Q: The target is ribosome-binding factor A: MSHRIERVNMLLRQEISTLLARDVKDPRLAGLVSITAVECSMDLRHAKVYVSVLGSQEEKEEALKGLASASGFLHRELRLRLKLRHTPDLRFFPDDSIERGIRLSEVIDDLESQGTSSGGSAHKKAERP

The starting minibinder is: SEEEIFRQANAAHNMLFDPAGKEPETVRRIIRILRRLLRESKDPRLRRAIRLLIAAYQAILAQ

Co-folded model of the target and the binder:
Amino acid sequence: MSHRIERVNMLLRQEISTLLARDVKDPRLAGLVSITAVECSMDLRHAKVYVSVLGSQEEKEEALKGLASASGFLHRELRLRLKLRHTPDLRFFPDDSIERGIRLSEVIDDLESQGTSSGGSAHKKAERP
Amino acid sequence: SEEEIFRQANAAHNMLFDPAGKEPETVRRIIRILRRLLRESKDPRLRRAIRLLIAAYQAILAQ
């Protein structure tokens, strides 16, 4: 049972990602939008869809509006493509984990540098991309 | 083409949320691809997004 819901979540994530890449033409979704996770209810009637948008706060807000506007189309396409007993209604939520991860890594690097800065210059910041 | 660059950047974005995208060898390969895409793209918004993706993958390697 729980393994089946996890498989449904993975399937929904993949199919929604494909539909957004190929079939949704809303200009608010022109940027980089990624489905990070799907949490479908056990009865398959509702799904929370978490979305990462690489861009400004304004671009993120526009993307969420575009996804909400596309939810009916996505629901219909999922119903046609998947053989689930029910096709869930989709609700979209922001996921800012990328930005938080970059920030955390920078904070950790700073703390480790502060811990070694009094001991010398073992870490040369000469290499950059 | 900018469309192909976008599609590959989008794939890299999606891969951040896949466990396979966290393995060091895979991350290094993705960074190399993203650096190439950054050199080829002329779209300012796409270039900014690719820089964020590179930073995100670099942060994974630093862990």

A: Every structure and change in binding here comes from a model's predictions, not from measurement.

Q: What does the binder mutation F6H do?

A: F6, in helix 1, rests on target loop residues A30, G31 and L32. The candidate ranks about level with the start, which remains the incumbent. H6 keeps L32 and hydrogen-bonds to the A30 and G31 backbone, while binder H13 gains a bond to target S34. These bonds may simply offset lost packing.

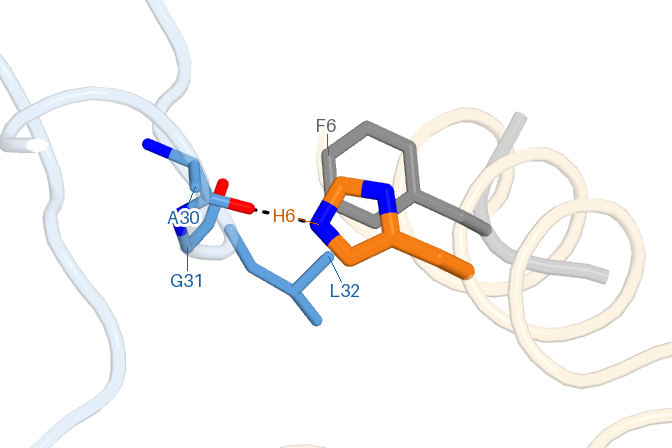
F6H beside target A30, G31 and L32, with the old side chain gray, the new one orange and target residues blue. In every panel, a dashed line is a polar contact in that particular model; the description keeps to bonds found in a majority of the models.

Q: And D18E?

A: D18, in a binder loop, only grazes target R13. This candidate ranks better and becomes the incumbent. E18 forms a salt bridge with that arginine, probably because an extra methylene brings its carboxylate within reach.

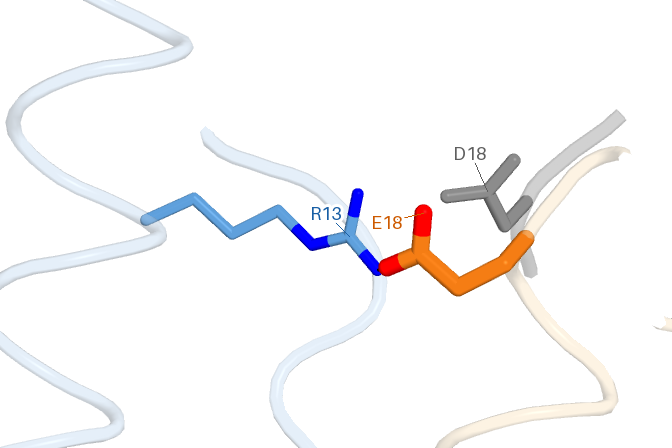
D18E with target R13.

Q: What about K42R?

A: K42 sits in a binder loop without lasting target contact. The ranking is essentially unchanged, so the lysine stays. Arginine finds no partner either, which likely explains the indifference.

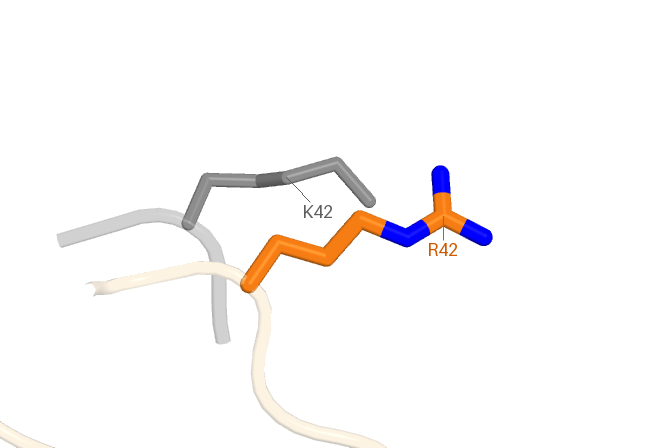
K42R, with no target residue near enough to draw.

Q: How does F17N fare?

A: F17, in helix 1, lies against target S34, T36, S52 and I98, and its backbone hydrogen-bonds to target R13. By the model, the candidate is far less likely to bind, and it is dropped. N17 retains only T36, suggesting that a small amide cannot cover the surface the ring spans.

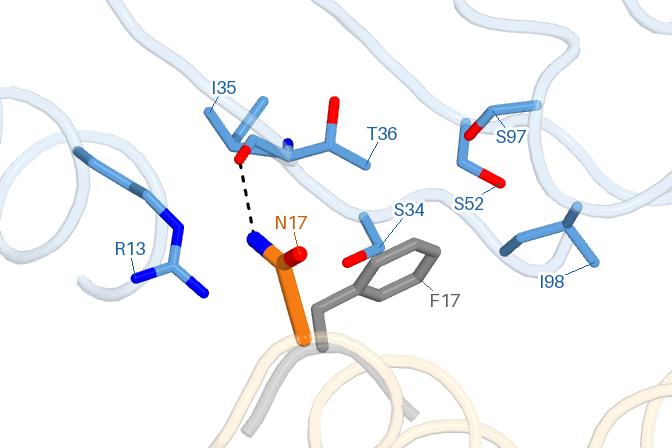
F17N with target residues including R13, S34, T36, S52 and I98.

Q: What happens with H13S?

A: Binder H13, in helix 1, nestles among target L32, V33, S34, S52 and L54, hydrogen-bonding to S52. The candidate ranks far worse, so H13 stays. The model cannot place this binder reliably, leaving no new contacts to interpret. Serine is plausibly too small to fill the site.

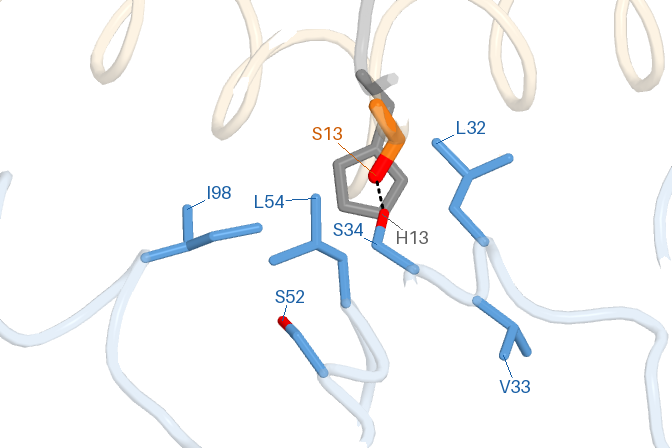
H13S amid target L32, V33, S34, S52, L54 and I98.

Q: And A62Q?

A: A62, near the end of helix 3, has no stable contact with the target. The candidate ranks about the same and is not kept. Q62 hydrogen-bonds to target S105, but a bond at the rim may gain little over bonding to water.

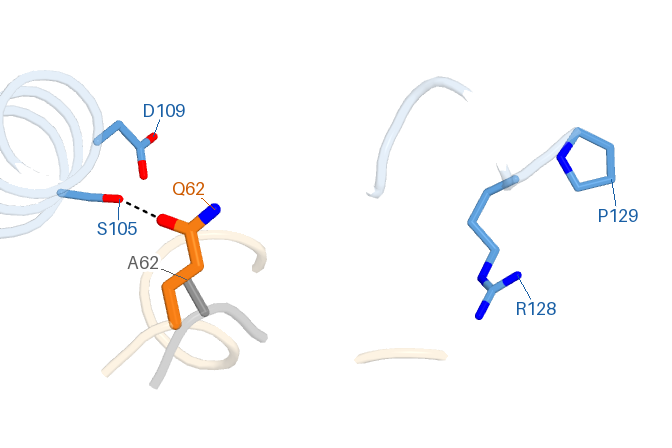
A62Q with target S105, D109, R128 and P129.

Q: What does L52Y do?

A: L52, in helix 3, brushes target L54, I98 and I102. This one ranks worse, and the incumbent stands. Y52 settles against I102, so the contacts alone do not explain the decline.

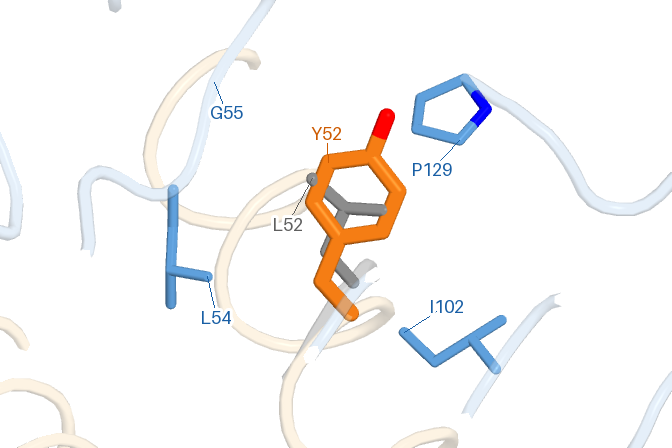
L52Y near target L54, G55, I102 and P129.

Q: And next door, L53R?

A: Binder L53 leans on target L54. The candidate ranks far worse and is discarded. No dependable binding arrangement emerges, perhaps because a long, charged side chain is costly to bury where two leucines meet.

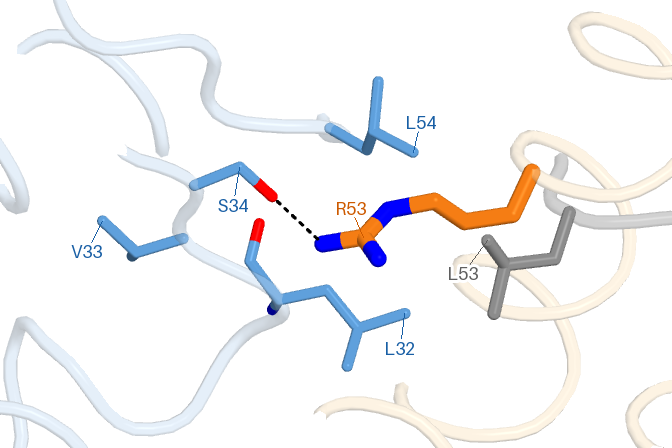
L53R with target L32, V33, S34 and L54.

Q: How about R48G?

A: In the incumbent, R48 of helix 3 only skims target G55, S56 and E59. The candidate is about as likely to bind, by the model, and R48 is retained. Glycine makes no persistent contact, so the arginine seems to contribute little here.

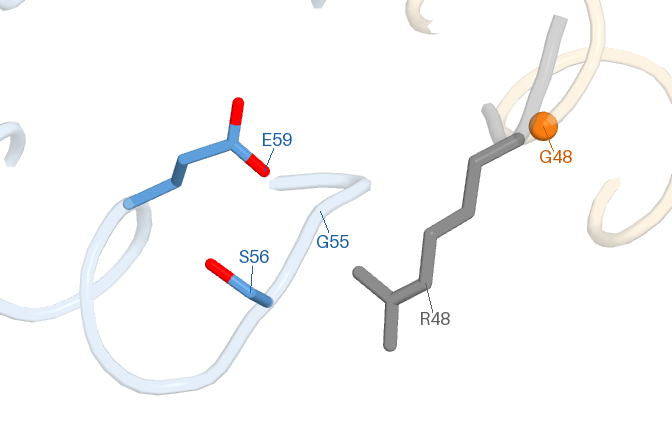
R48G near target G55, S56 and E59.

Q: What comes of A49E?

A: A49, in helix 3, just reaches target L32 and L54. The model makes this candidate more likely to bind, so A49E joins D18E in the incumbent. E49 presses against both leucines and hydrogen-bonds to the L32 backbone, and binder L46 now meets L32 too. Glutamate probably suits the spot because its methylenes can pack while its tip accepts a backbone hydrogen bond.

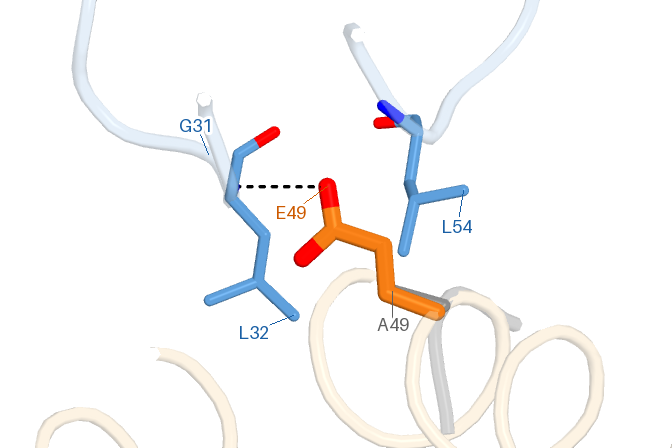
A49E with target G31, L32 and L54.

Q: What about H13T?

A: Binder H13 still contacts target L32 through S34 and L54, and bonds to S52. Threonine ranks far worse and is rejected. The binder docks differently, with T13 against target R103. A short, branched side chain presumably cannot stand in for the ring.

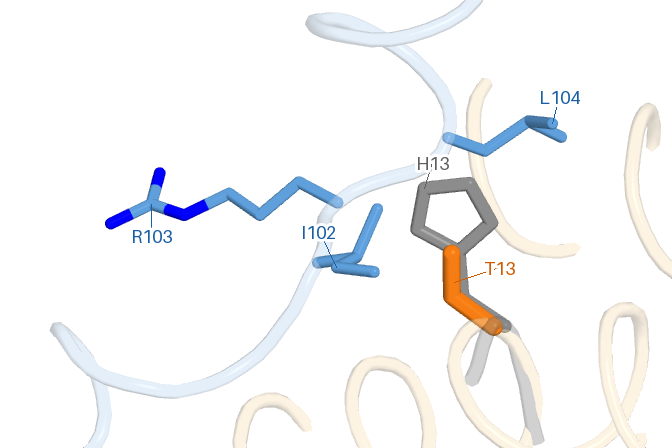
H13T with target I102, R103 and L104, the old binder laid onto the new pose.

Q: And A59S?

A: A59, in helix 3, lightly touches target G101 and S105. The candidate ranks worse, so alanine stays. S59 makes the same faint contacts, which leaves the result unexplained, though serine's lower helix propensity could matter.

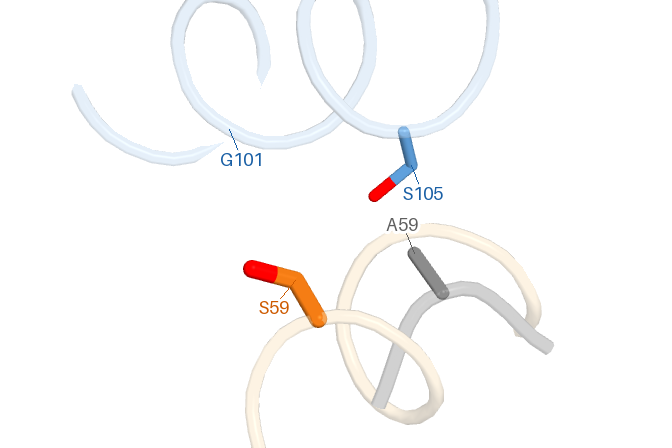
A59S beside target G101 and S105.

Q: How does F6W fare?

A: Binder F6 covers target A30, G31 and L32. The ranking is far worse with tryptophan, and F6 remains. W6 keeps L32 and bonds to the A30 backbone, but loses the packing on A30 and G31. Since histidine is tolerated in the starting design, the larger ring may fit this loop poorly.

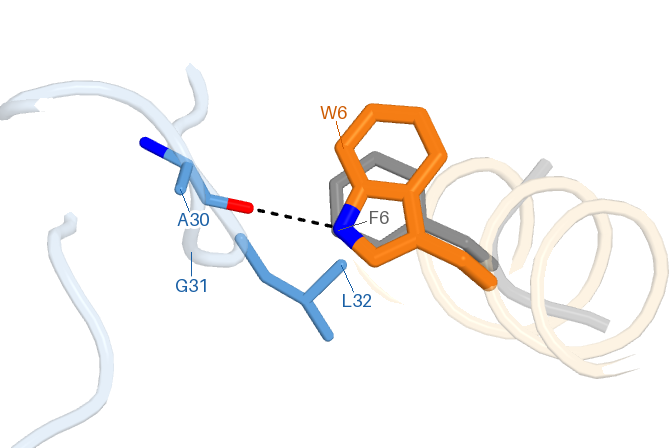
F6W beside target A30, G31 and L32.

Q: What does H13Q do?

A: Binder H13 spans the target's L32 to S34 stretch, S52 and L54. By the model, this candidate is far less likely to bind, and the incumbent holds. The binder shifts, putting Q13 against target L104. Glutamine can hydrogen-bond, so polarity alone appears insufficient at the original site.

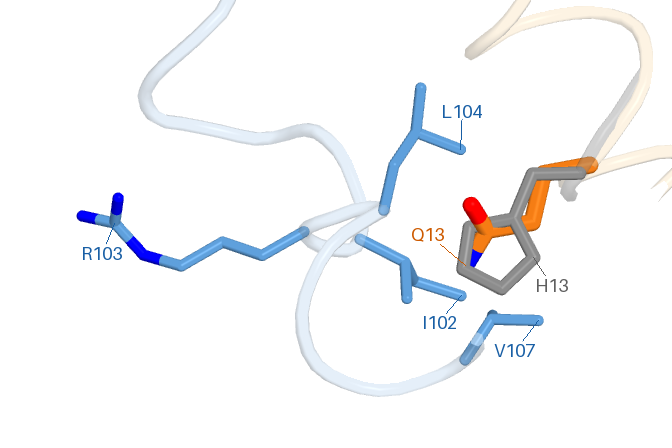
H13Q with target I102, R103, L104 and V107, the old binder overlaid on the new pose.

Q: And R45N?

A: R45, in helix 3, lies along target E59 and forms a salt bridge with it. The candidate ranks far worse and is set aside. N45 holds no contact, and binder A56 loses target I102. Asparagine is short and neutral, and losing the charge pair may loosen the whole helix's seating.

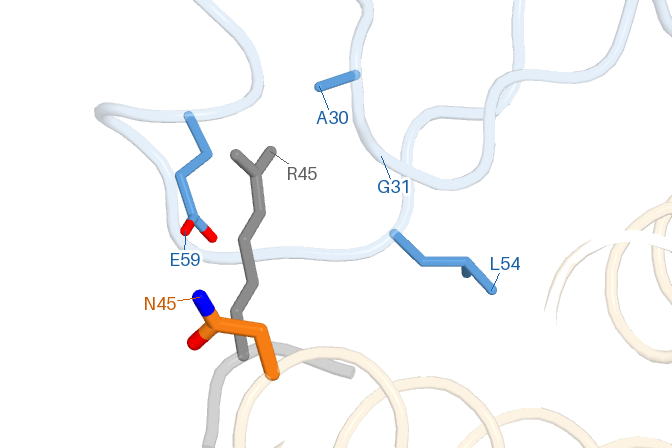
R45N with target A30, G31, L54 and E59.

Q: What about E49H?

A: Binder E49 bonds to the target's L32 backbone and sits against L32 and L54. Histidine ranks far worse, so glutamate stays. The binder's placement becomes uncertain. A rigid ring may be too bulky for a space that accepts alanine or flexible glutamate.

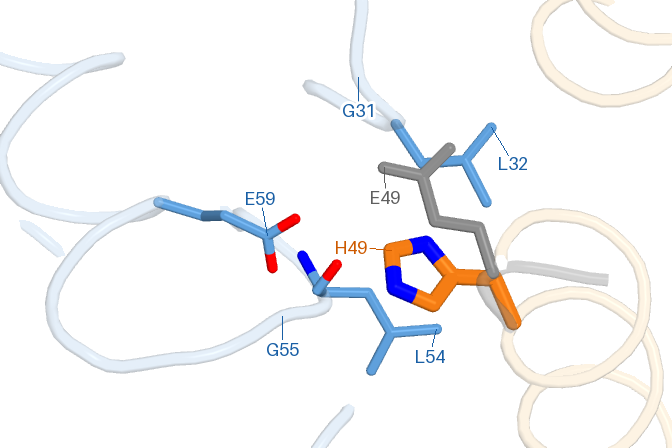
E49H among target G31, L32, L54, G55 and E59.

Q: How does H13R turn out?

A: Binder H13 has its bond to target S52 and its contacts with L32, V33, S34 and L54. The candidate ranks worse and is not adopted. The new arginine meets target L104 in an altered pose. The contacts do not explain why this costs less than serine, threonine or glutamine, but all four results suggest the site favors histidine's flat, polar ring.

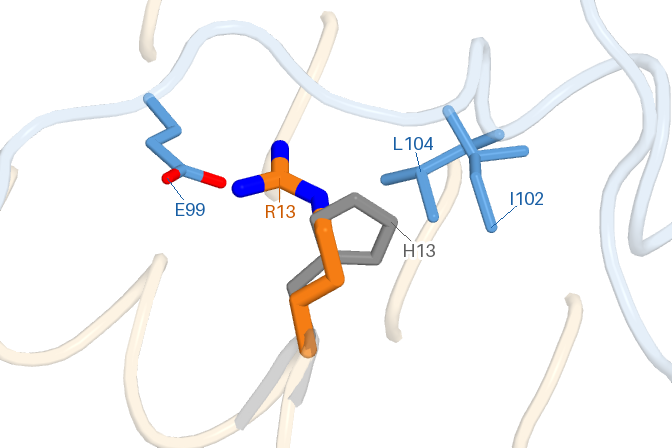
H13R with target E99, I102 and L104, the old binder superimposed on the new pose.

Q: And N10Q?

A: N10, in helix 1, touches target L32. The candidate ranks better and takes over as incumbent. Q10 keeps L32 and adds hydrogen bonds to target S34 and the V33 backbone. The longer side chain probably carries the same amide far enough to meet the strand.

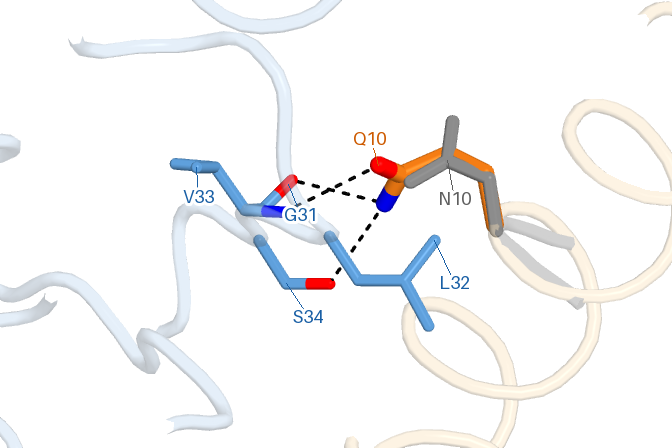
N10Q with target G31, L32, V33 and S34.

Q: Which design is best overall?

A: The one carrying N10Q, D18E and A49E. By the model, it is far more likely to bind than the start, and its interface is confidently predicted.

Its sequence is: SEEEIFRQAQAAHNMLFEPAGKEPETVRRIIRILRRLLRESKDPRLRREIRLLIAAYQAILAQ

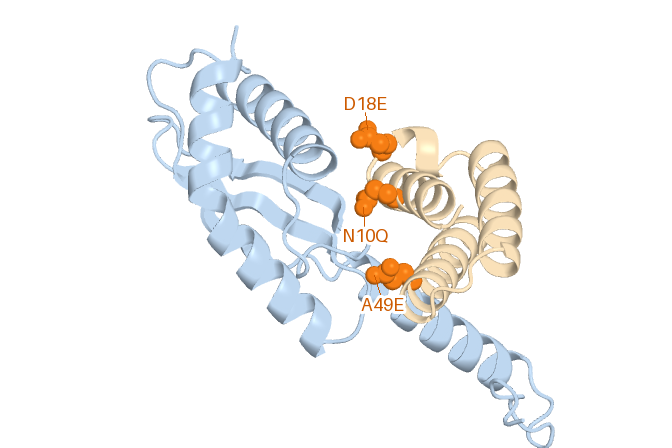
The final complex, with the target pale blue, the binder pale orange and side chains that differ from the start as orange spheres.

Q: What does this target want from a binder?

A: The predictions favor a core of binder H13 and F17 over the target strands around S34 and S52: a hydrogen-bonding ring beside a broad nonpolar one. Nearby, they favor a single ring at binder position 6 against target L32, and leucine at 53 against target L54.

Around that core, they favor polar side chains long enough to reach a partner. Binder Q10 and E49 bond to the target backbone at V33 and L32, while binder E18 and R45 pair with target R13 and E59.

They disfavor replacing binder H13, shortening F17 or R45 to asparagine, and putting arginine at 53. Tryptophan at 6, histidine at 49, tyrosine at 52 and serine at 59 also rank worse. The mutations at 42, 48 and 62 make little predicted difference, even where one adds a hydrogen bond.